# Designing a nanobody against a DUF2267 domain-containing protein

The target is a DUF2267 domain-containing protein from Cyanobacteriota.

Target sequence: MAGVTINDSQKDFLEQIMQKANFPDIYDARDTTVVVFRTMRDMMTTEASDRIEAAFSNDGIAKLWRDDNVIVRLLSRLRPPLKIESEVFMRRIAQEASVPKDVTPQGVVIAVFSTVRDELPSDIVKEISGYLPEGIKILWEQL

Starting nanobody, numbered sequentially along the chain: EVQLVESGGGVVQPGGSLRLSCVASRIILRSSLMAWYRQTPGNQRDWLATILTEGGKLYADSVKGRFTVSRDNAKNTVYLQMNSLRPEDTALYYCRDLIEDYWGQGTLVTVSS

The two are predicted to dock like this:
Amino acid sequence: MAGVTINDSQKDFLEQIMQKANFPDIYDARDTTVVVFRTMRDMMTTEASDRIEAAFSNDGIAKLWRDDNVIVRLLSRLRPPLKIESEVFMRRIAQEASVPKDVTPQGVVIAVFSTVRDELPSDIVKEISGYLPEGIKILWEQL
Amino acid sequence: EVQLVESGGGVVQPGGSLRLSCVASRIILRSSLMAWYRQTPGNQRDWLATILTEGGKLYADSVKGRFTVSRDNAKNTVYLQMNSLRPEDTALYYCRDLIEDYWGQGTLVTVSS
């Protein structure tokens, strides 16, 4: 899962997530953050995802949000947004991330949400709310 | 099968207090994101409060400062302490597992002068 350099702007963001979720290292935090972002992006149109990417003032975090190569992003445009429930959202994160023994999917989502919200304008935070399943939306809105 | 059972509802005068309980079977509330909702006739269920797995607490603006959510892990129970009750707080109150989407059957709170 390592293979992308972590720059200084990504480092501070990922260190907060690592500490909040109790990850043993920053690469586990990065890889799991990417899974959370991908799960969120799968619930929105490509146009919405691109708008959110552009709203990050921190380019390093915008690159974490984007994650995908051009071919993967192009193929994603061919599918409608997923409509999934909160349990499925959490299960995808639990299955796709290599979450260490002392780290929970709920703790990961709480850590990522509370950290990424600080990096986005309030109108974008409100827009993201509209894509999320109700239980996840409550976390997003109220953290 | 998972069951959530609310209790502690009743009739109370305005300004009074009640404590609701939600006891769970077949799930561990310490590992769950548990929430309280209420519903008046003809309306959607309104979110009130959530207790997070690490103990953090979230509240709707309508109840901040008056309601407190808490958890007793030894009893596998979540509580809603309701203070300074108003007639508009009259509703059926439900607990819910936010993620697994389990609901209780509700407990009625009536606030009347």

However plausible they seem, all structures and binding effects here are computed, not measured.

## CDR1 and CDR3

Trial 1. If you try L33M and L98H in the binder, what would you anticipate for binding?

Prediction: A large decline. In the reference, the best design so far, binder L33 rests against target Q106 and L139, and binder L98 against target G135 and I138. The variant has no reliable pose. A flexible methionine or a polar histidine could disturb this largely nonpolar packing, but their effects cannot be separated.

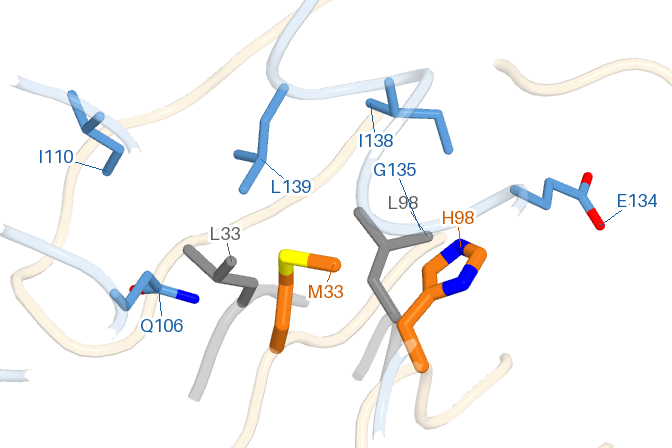
L33M and L98H near target Q106, G135, I138 and L139, with old side chains gray, new ones orange and target residues blue. In every panel, a dashed line is a polar contact in that particular model; only those that persist from model to model count as bonds in the text.

Trial 2. Does the L33D variant retain less affinity than the reference?

Prediction: Yes, far less, and its placement is uncertain. Aspartate brings a charge where leucine covered target Q106 and L139. Burying a carboxylate against a hydrocarbon side chain is costly, which probably explains the loss.

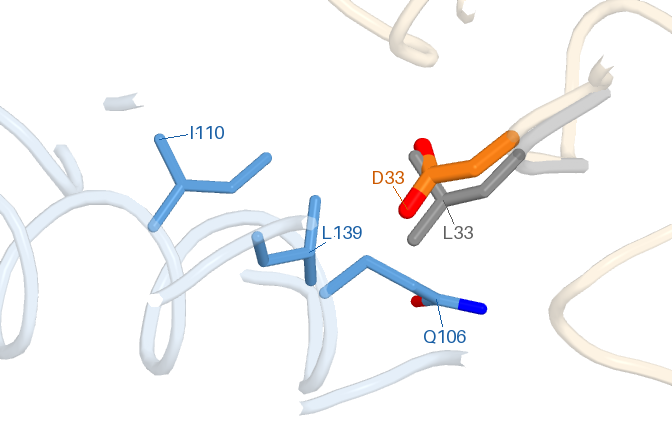
L33D laid onto the earlier design's pose, beside target Q106, I110 and L139.

## The CDR2 side

Trial 3. Should the Y59G variant bind worse than the reference?

Prediction: Yes, much worse, with no dependable pose. Binder Y59 only grazes target Q142, so contacts do not explain the drop. Replacing an aromatic ring with glycine may loosen the nanobody's own structure.

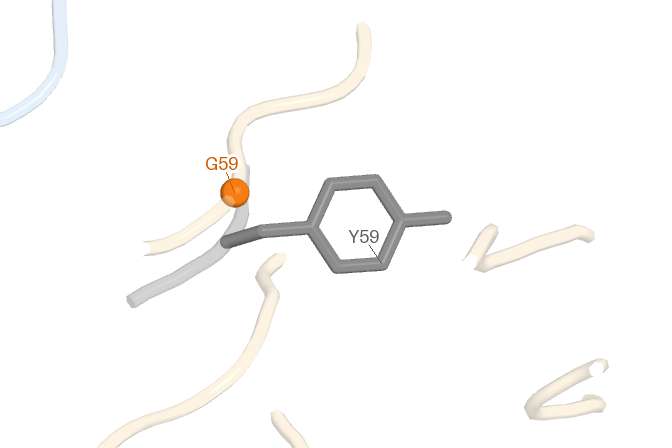
Y59G, with no target residue close enough to draw.

Trial 4. What would you expect from L58I?

Prediction: A steep decline. Binder L58 lies against target Q142 and L143, at the end of the chain, and the variant cannot be placed with confidence. Isoleucine is similarly hydrophobic but branches nearer the backbone, so shape seems to matter here.

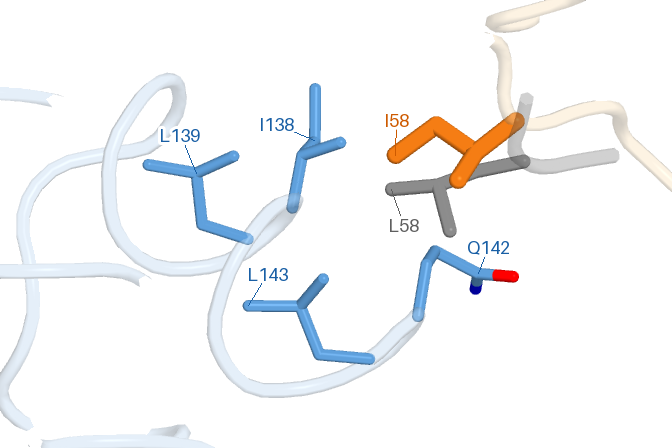
L58I beside target I138, L139, Q142 and L143.

Trial 5. Does the binder hold less affinity with T50S and L52T?

Prediction: Yes, far less, and no convincing pose emerges. Binder T50 just brushes target I138, while binder L52 packs against target I110. Both mutations remove nonpolar surface, which may weaken this patch, though neither is tested alone.

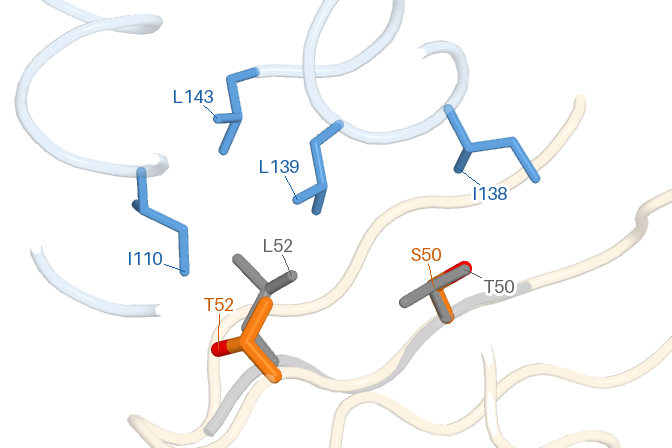
T50S and L52T laid onto the earlier design's pose, near target I110, I138, L139 and L143.

Trial 6. Would L52I with E100H bind worse than the reference?

Prediction: Yes, by a wide margin. Binder L52 meets target I110, and binder E100 sits against the like-charged target E87. Histidine should ease that repulsion and isoleucine stays nonpolar, yet the variant has no trustworthy pose. The old contacts leave this unexplained.

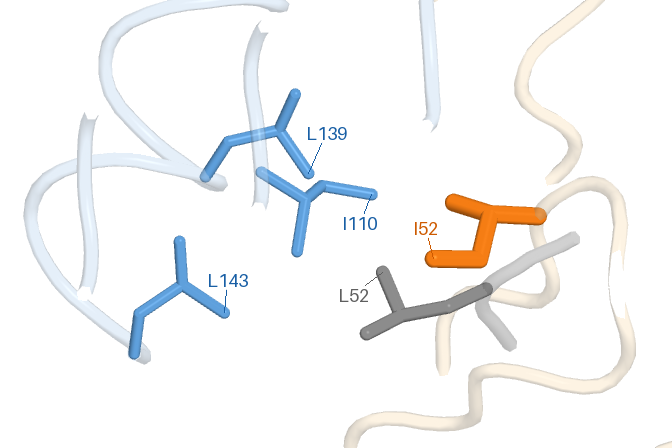
L52I, one of the two mutations, near target I110, L139 and L143.

## Across the three loops

Trial 7. If you try L33V, what happens to binding?

Prediction: A decline, with the pose left in doubt. Valine keeps the position hydrophobic but is a carbon smaller than leucine, and may fall short of target Q106 and L139.

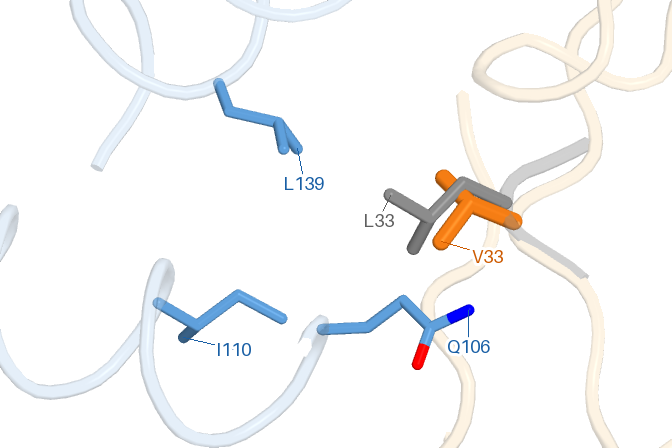
L33V facing target Q106, I110 and L139.

Trial 8. Does the I99N variant retain less affinity?

Prediction: Yes, much less. Binder I99 nestles against target S86 and M90 and makes a backbone-to-backbone hydrogen bond with target E87. The variant finds no reliable placement. Asparagine could still offer that backbone bond, so its polar side chain is probably a poor partner for the methionine.

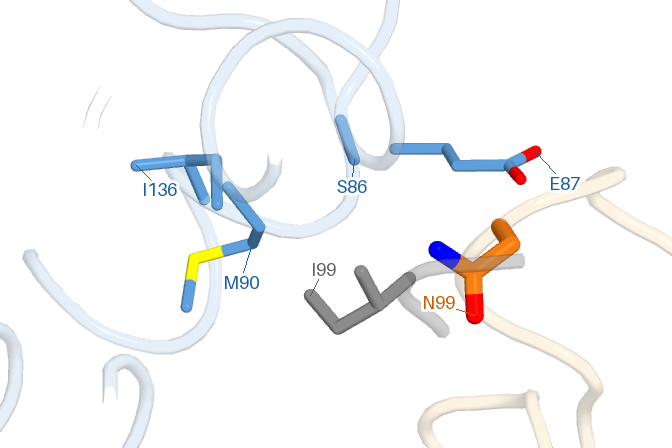
I99N among target S86, E87, M90 and I136.

Trial 9. Should L52M with T53Y bind worse than the reference?

Prediction: Yes, far worse, without a credible pose. Binder L52 leans on target I110, and binder T53 only skims target Q106. A longer methionine or a bulky tyrosine might crowd this edge, and either could be responsible.

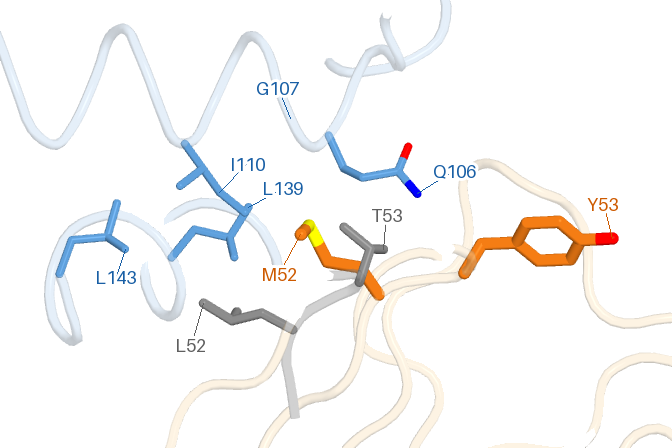
L52M and T53Y near target Q106, G107, I110 and L139.

Trial 10. What would you anticipate from L33I and E100K together?

Prediction: An improvement. Binder I33 keeps leucine's contacts with target Q106 and L139. Binder K100 lies against target E87 as glutamate did, but without the like-charge repulsion, although no salt bridge appears. Binder I99 now packs against E87 too. Charge relief is a plausible cause, but neither mutation is isolated. Both carry forward into the new reference.

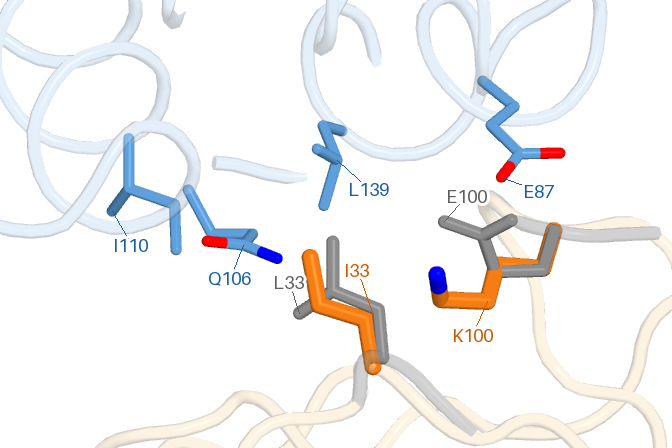
L33I and E100K with target E87, Q106, I110 and L139.

## The CDR3 and CDR2 contacts

Trial 11. Does the I99L variant hold less affinity than this reference?

Prediction: Yes, far less. Leucine keeps the backbone hydrogen bond to target E87 and the contact with M90, and reaches target L139, but no longer packs against S86 or E87. Isoleucine's branching apparently fits this spot in a way that hydrophobicity alone cannot replace.

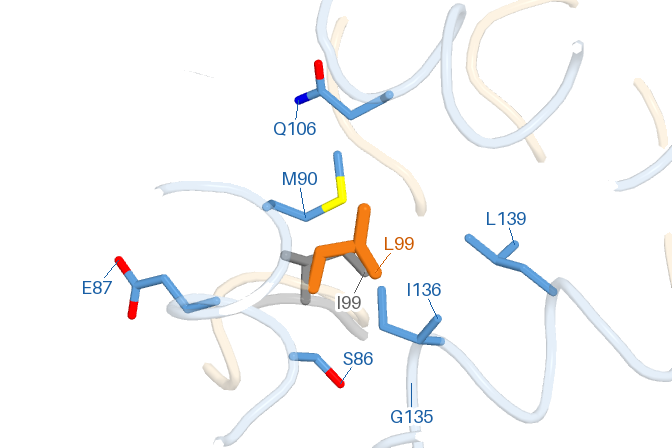
I99L among target S86, E87, M90 and L139.

Trial 12. Should L52I on its own bind worse?

Prediction: No, about the same. Binder I52 keeps target I110 and adds Q106 and L139, while binder R30 and T50 gain hydrogen bonds to target Q106 and Q142, respectively. However, binder L98 leaves target G135, and binder I99 loses its backbone bond to E87. Gains and losses seem to cancel, and L52 stays. This makes E100H a suspect in trial 6, though the background differed.

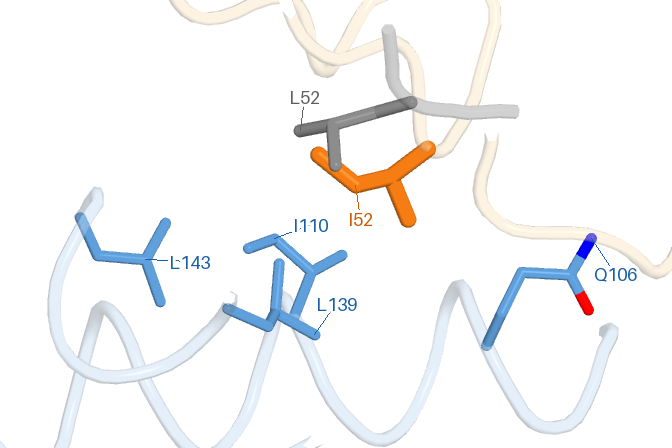
L52I beside target Q106, I110, L139 and L143.

Trial 13. If you combine L58R and I99L, what would you expect?

Prediction: A large decline. Binder R58 keeps leucine's contact with target Q142 and adds a hydrogen bond to its backbone, and binder T50 also bonds to Q142. Binder L99 retains M90 and the backbone bond but again gives up packing against target S86 and E87. Since I99L alone fares very poorly, it could account for the loss, leaving arginine's effect unknown.

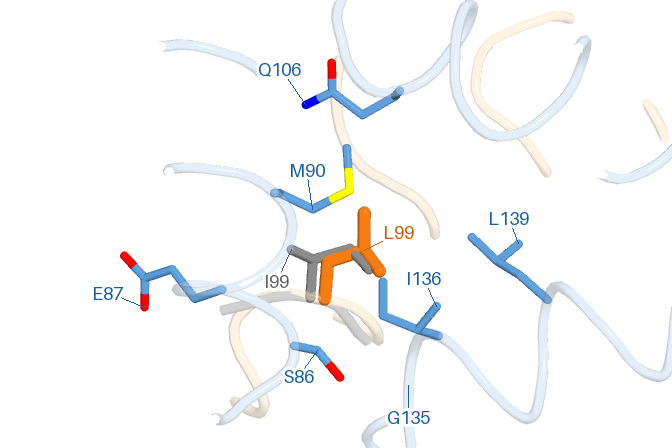
I99L, one of the two mutations, near target S86, E87, M90 and L139.

Trial 14. Does the variant with L52G and R96T retain less affinity?

Prediction: Yes, much less, and its pose is unresolved. Glycine removes the side chain that met target I110, and threonine cannot reproduce binder R96's salt bridge to target E134. Either loss could be enough.

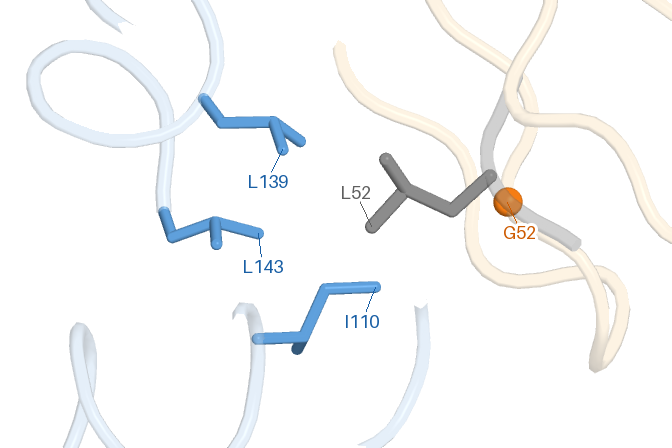
L52G, one of the two mutations, opposite target I110, L139 and L143.

Trial 15. Would the D101S variant bind worse than the reference?

Prediction: No, it should bind better. Neither aspartate nor serine at this CDR3 position touches the target consistently, so contacts give no explanation. Shedding a negative charge may suit a site bearing target E87 and E134, or may alter the loop's shape. D101S joins L33I and E100K in the reference.

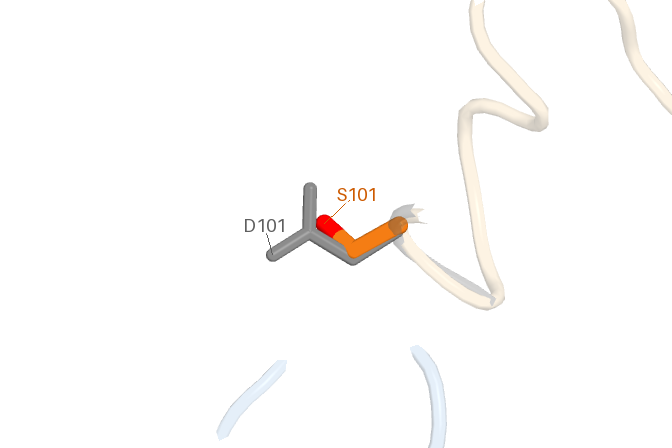
D101S, with no target residue near enough to show.

Trial 16. What outcome would you anticipate for L52V?

Prediction: A decline. Valine keeps target I110 and adds Q106, and binder K100 gains a salt bridge to target E87. But binder Y37 loses its hydrogen bond to target E134, binder W47 leaves I138, and binder L98 leaves G135. The shorter side chain may shift the nanobody at the expense of these contacts.

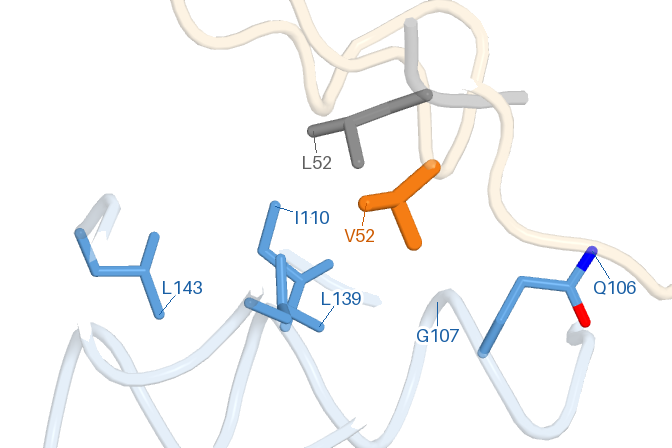
L52V near target Q106, G107, I110 and L139.

Trial 17. Does the binder keep less affinity with T50I and I99Y?

Prediction: Yes, far less, with no firm placement. Binder T50 has only a glancing contact with target I138, whereas binder I99 fits against target S86, E87 and M90. Tyrosine may be too bulky there, but T50I could also contribute.

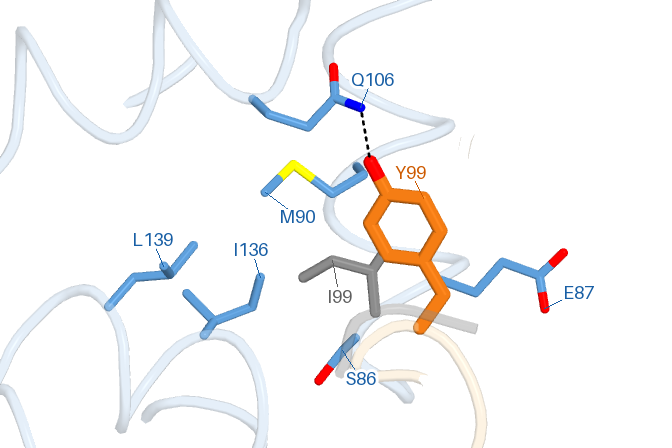
I99Y, one of the two mutations, among target S86, E87, M90 and I136.

## What this target wants from a binder

The best design carries L33I, E100K and D101S. It is predicted to bind far better than the start, with moderate confidence in its interface.

Final sequence: EVQLVESGGGVVQPGGSLRLSCVASRIILRSSIMAWYRQTPGNQRDWLATILTEGGKLYADSVKGRFTVSRDNAKNTVYLQMNSLRPEDTALYYCRDLIKSYWGQGTLVTVSS

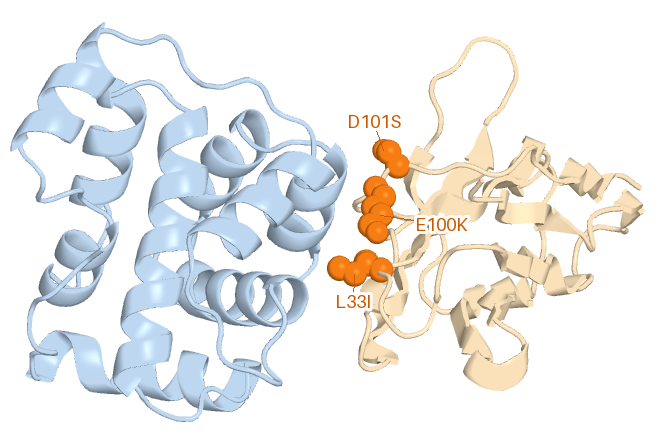
The final complex, with the target pale blue, the binder pale orange and side chains that differ from the start as orange spheres.

The predictions favor closely fitted hydrophobic side chains on a mostly helical surface. Binder position 33 suits isoleucine or leucine against target Q106 and L139, and position 52 suits leucine, or comparably isoleucine, against I110. Binder L58 covers Q142 and L143, and L98 covers G135, I138 and L139. Position 99 favors isoleucine, packed against S86, E87 and M90 with a backbone bond to E87.

Around the target's acidic residues, the modelled interface keeps binder R96's salt bridge and Y37's hydrogen bond to E134. It also favors a less acidic CDR3, with K100 beside E87 and serine at 101, though lysine's benefit is seen only alongside L33I. Binder W47 rests on I138 and Q142 and, like Y37, is never varied.

The predictions argue against aspartate at 33, asparagine at 99, valine at 33 or 52, and glycine at 59. Even swapping leucine and isoleucine is costly at 58 and 99, and extra contacts are no guarantee of a gain when established ones are lost.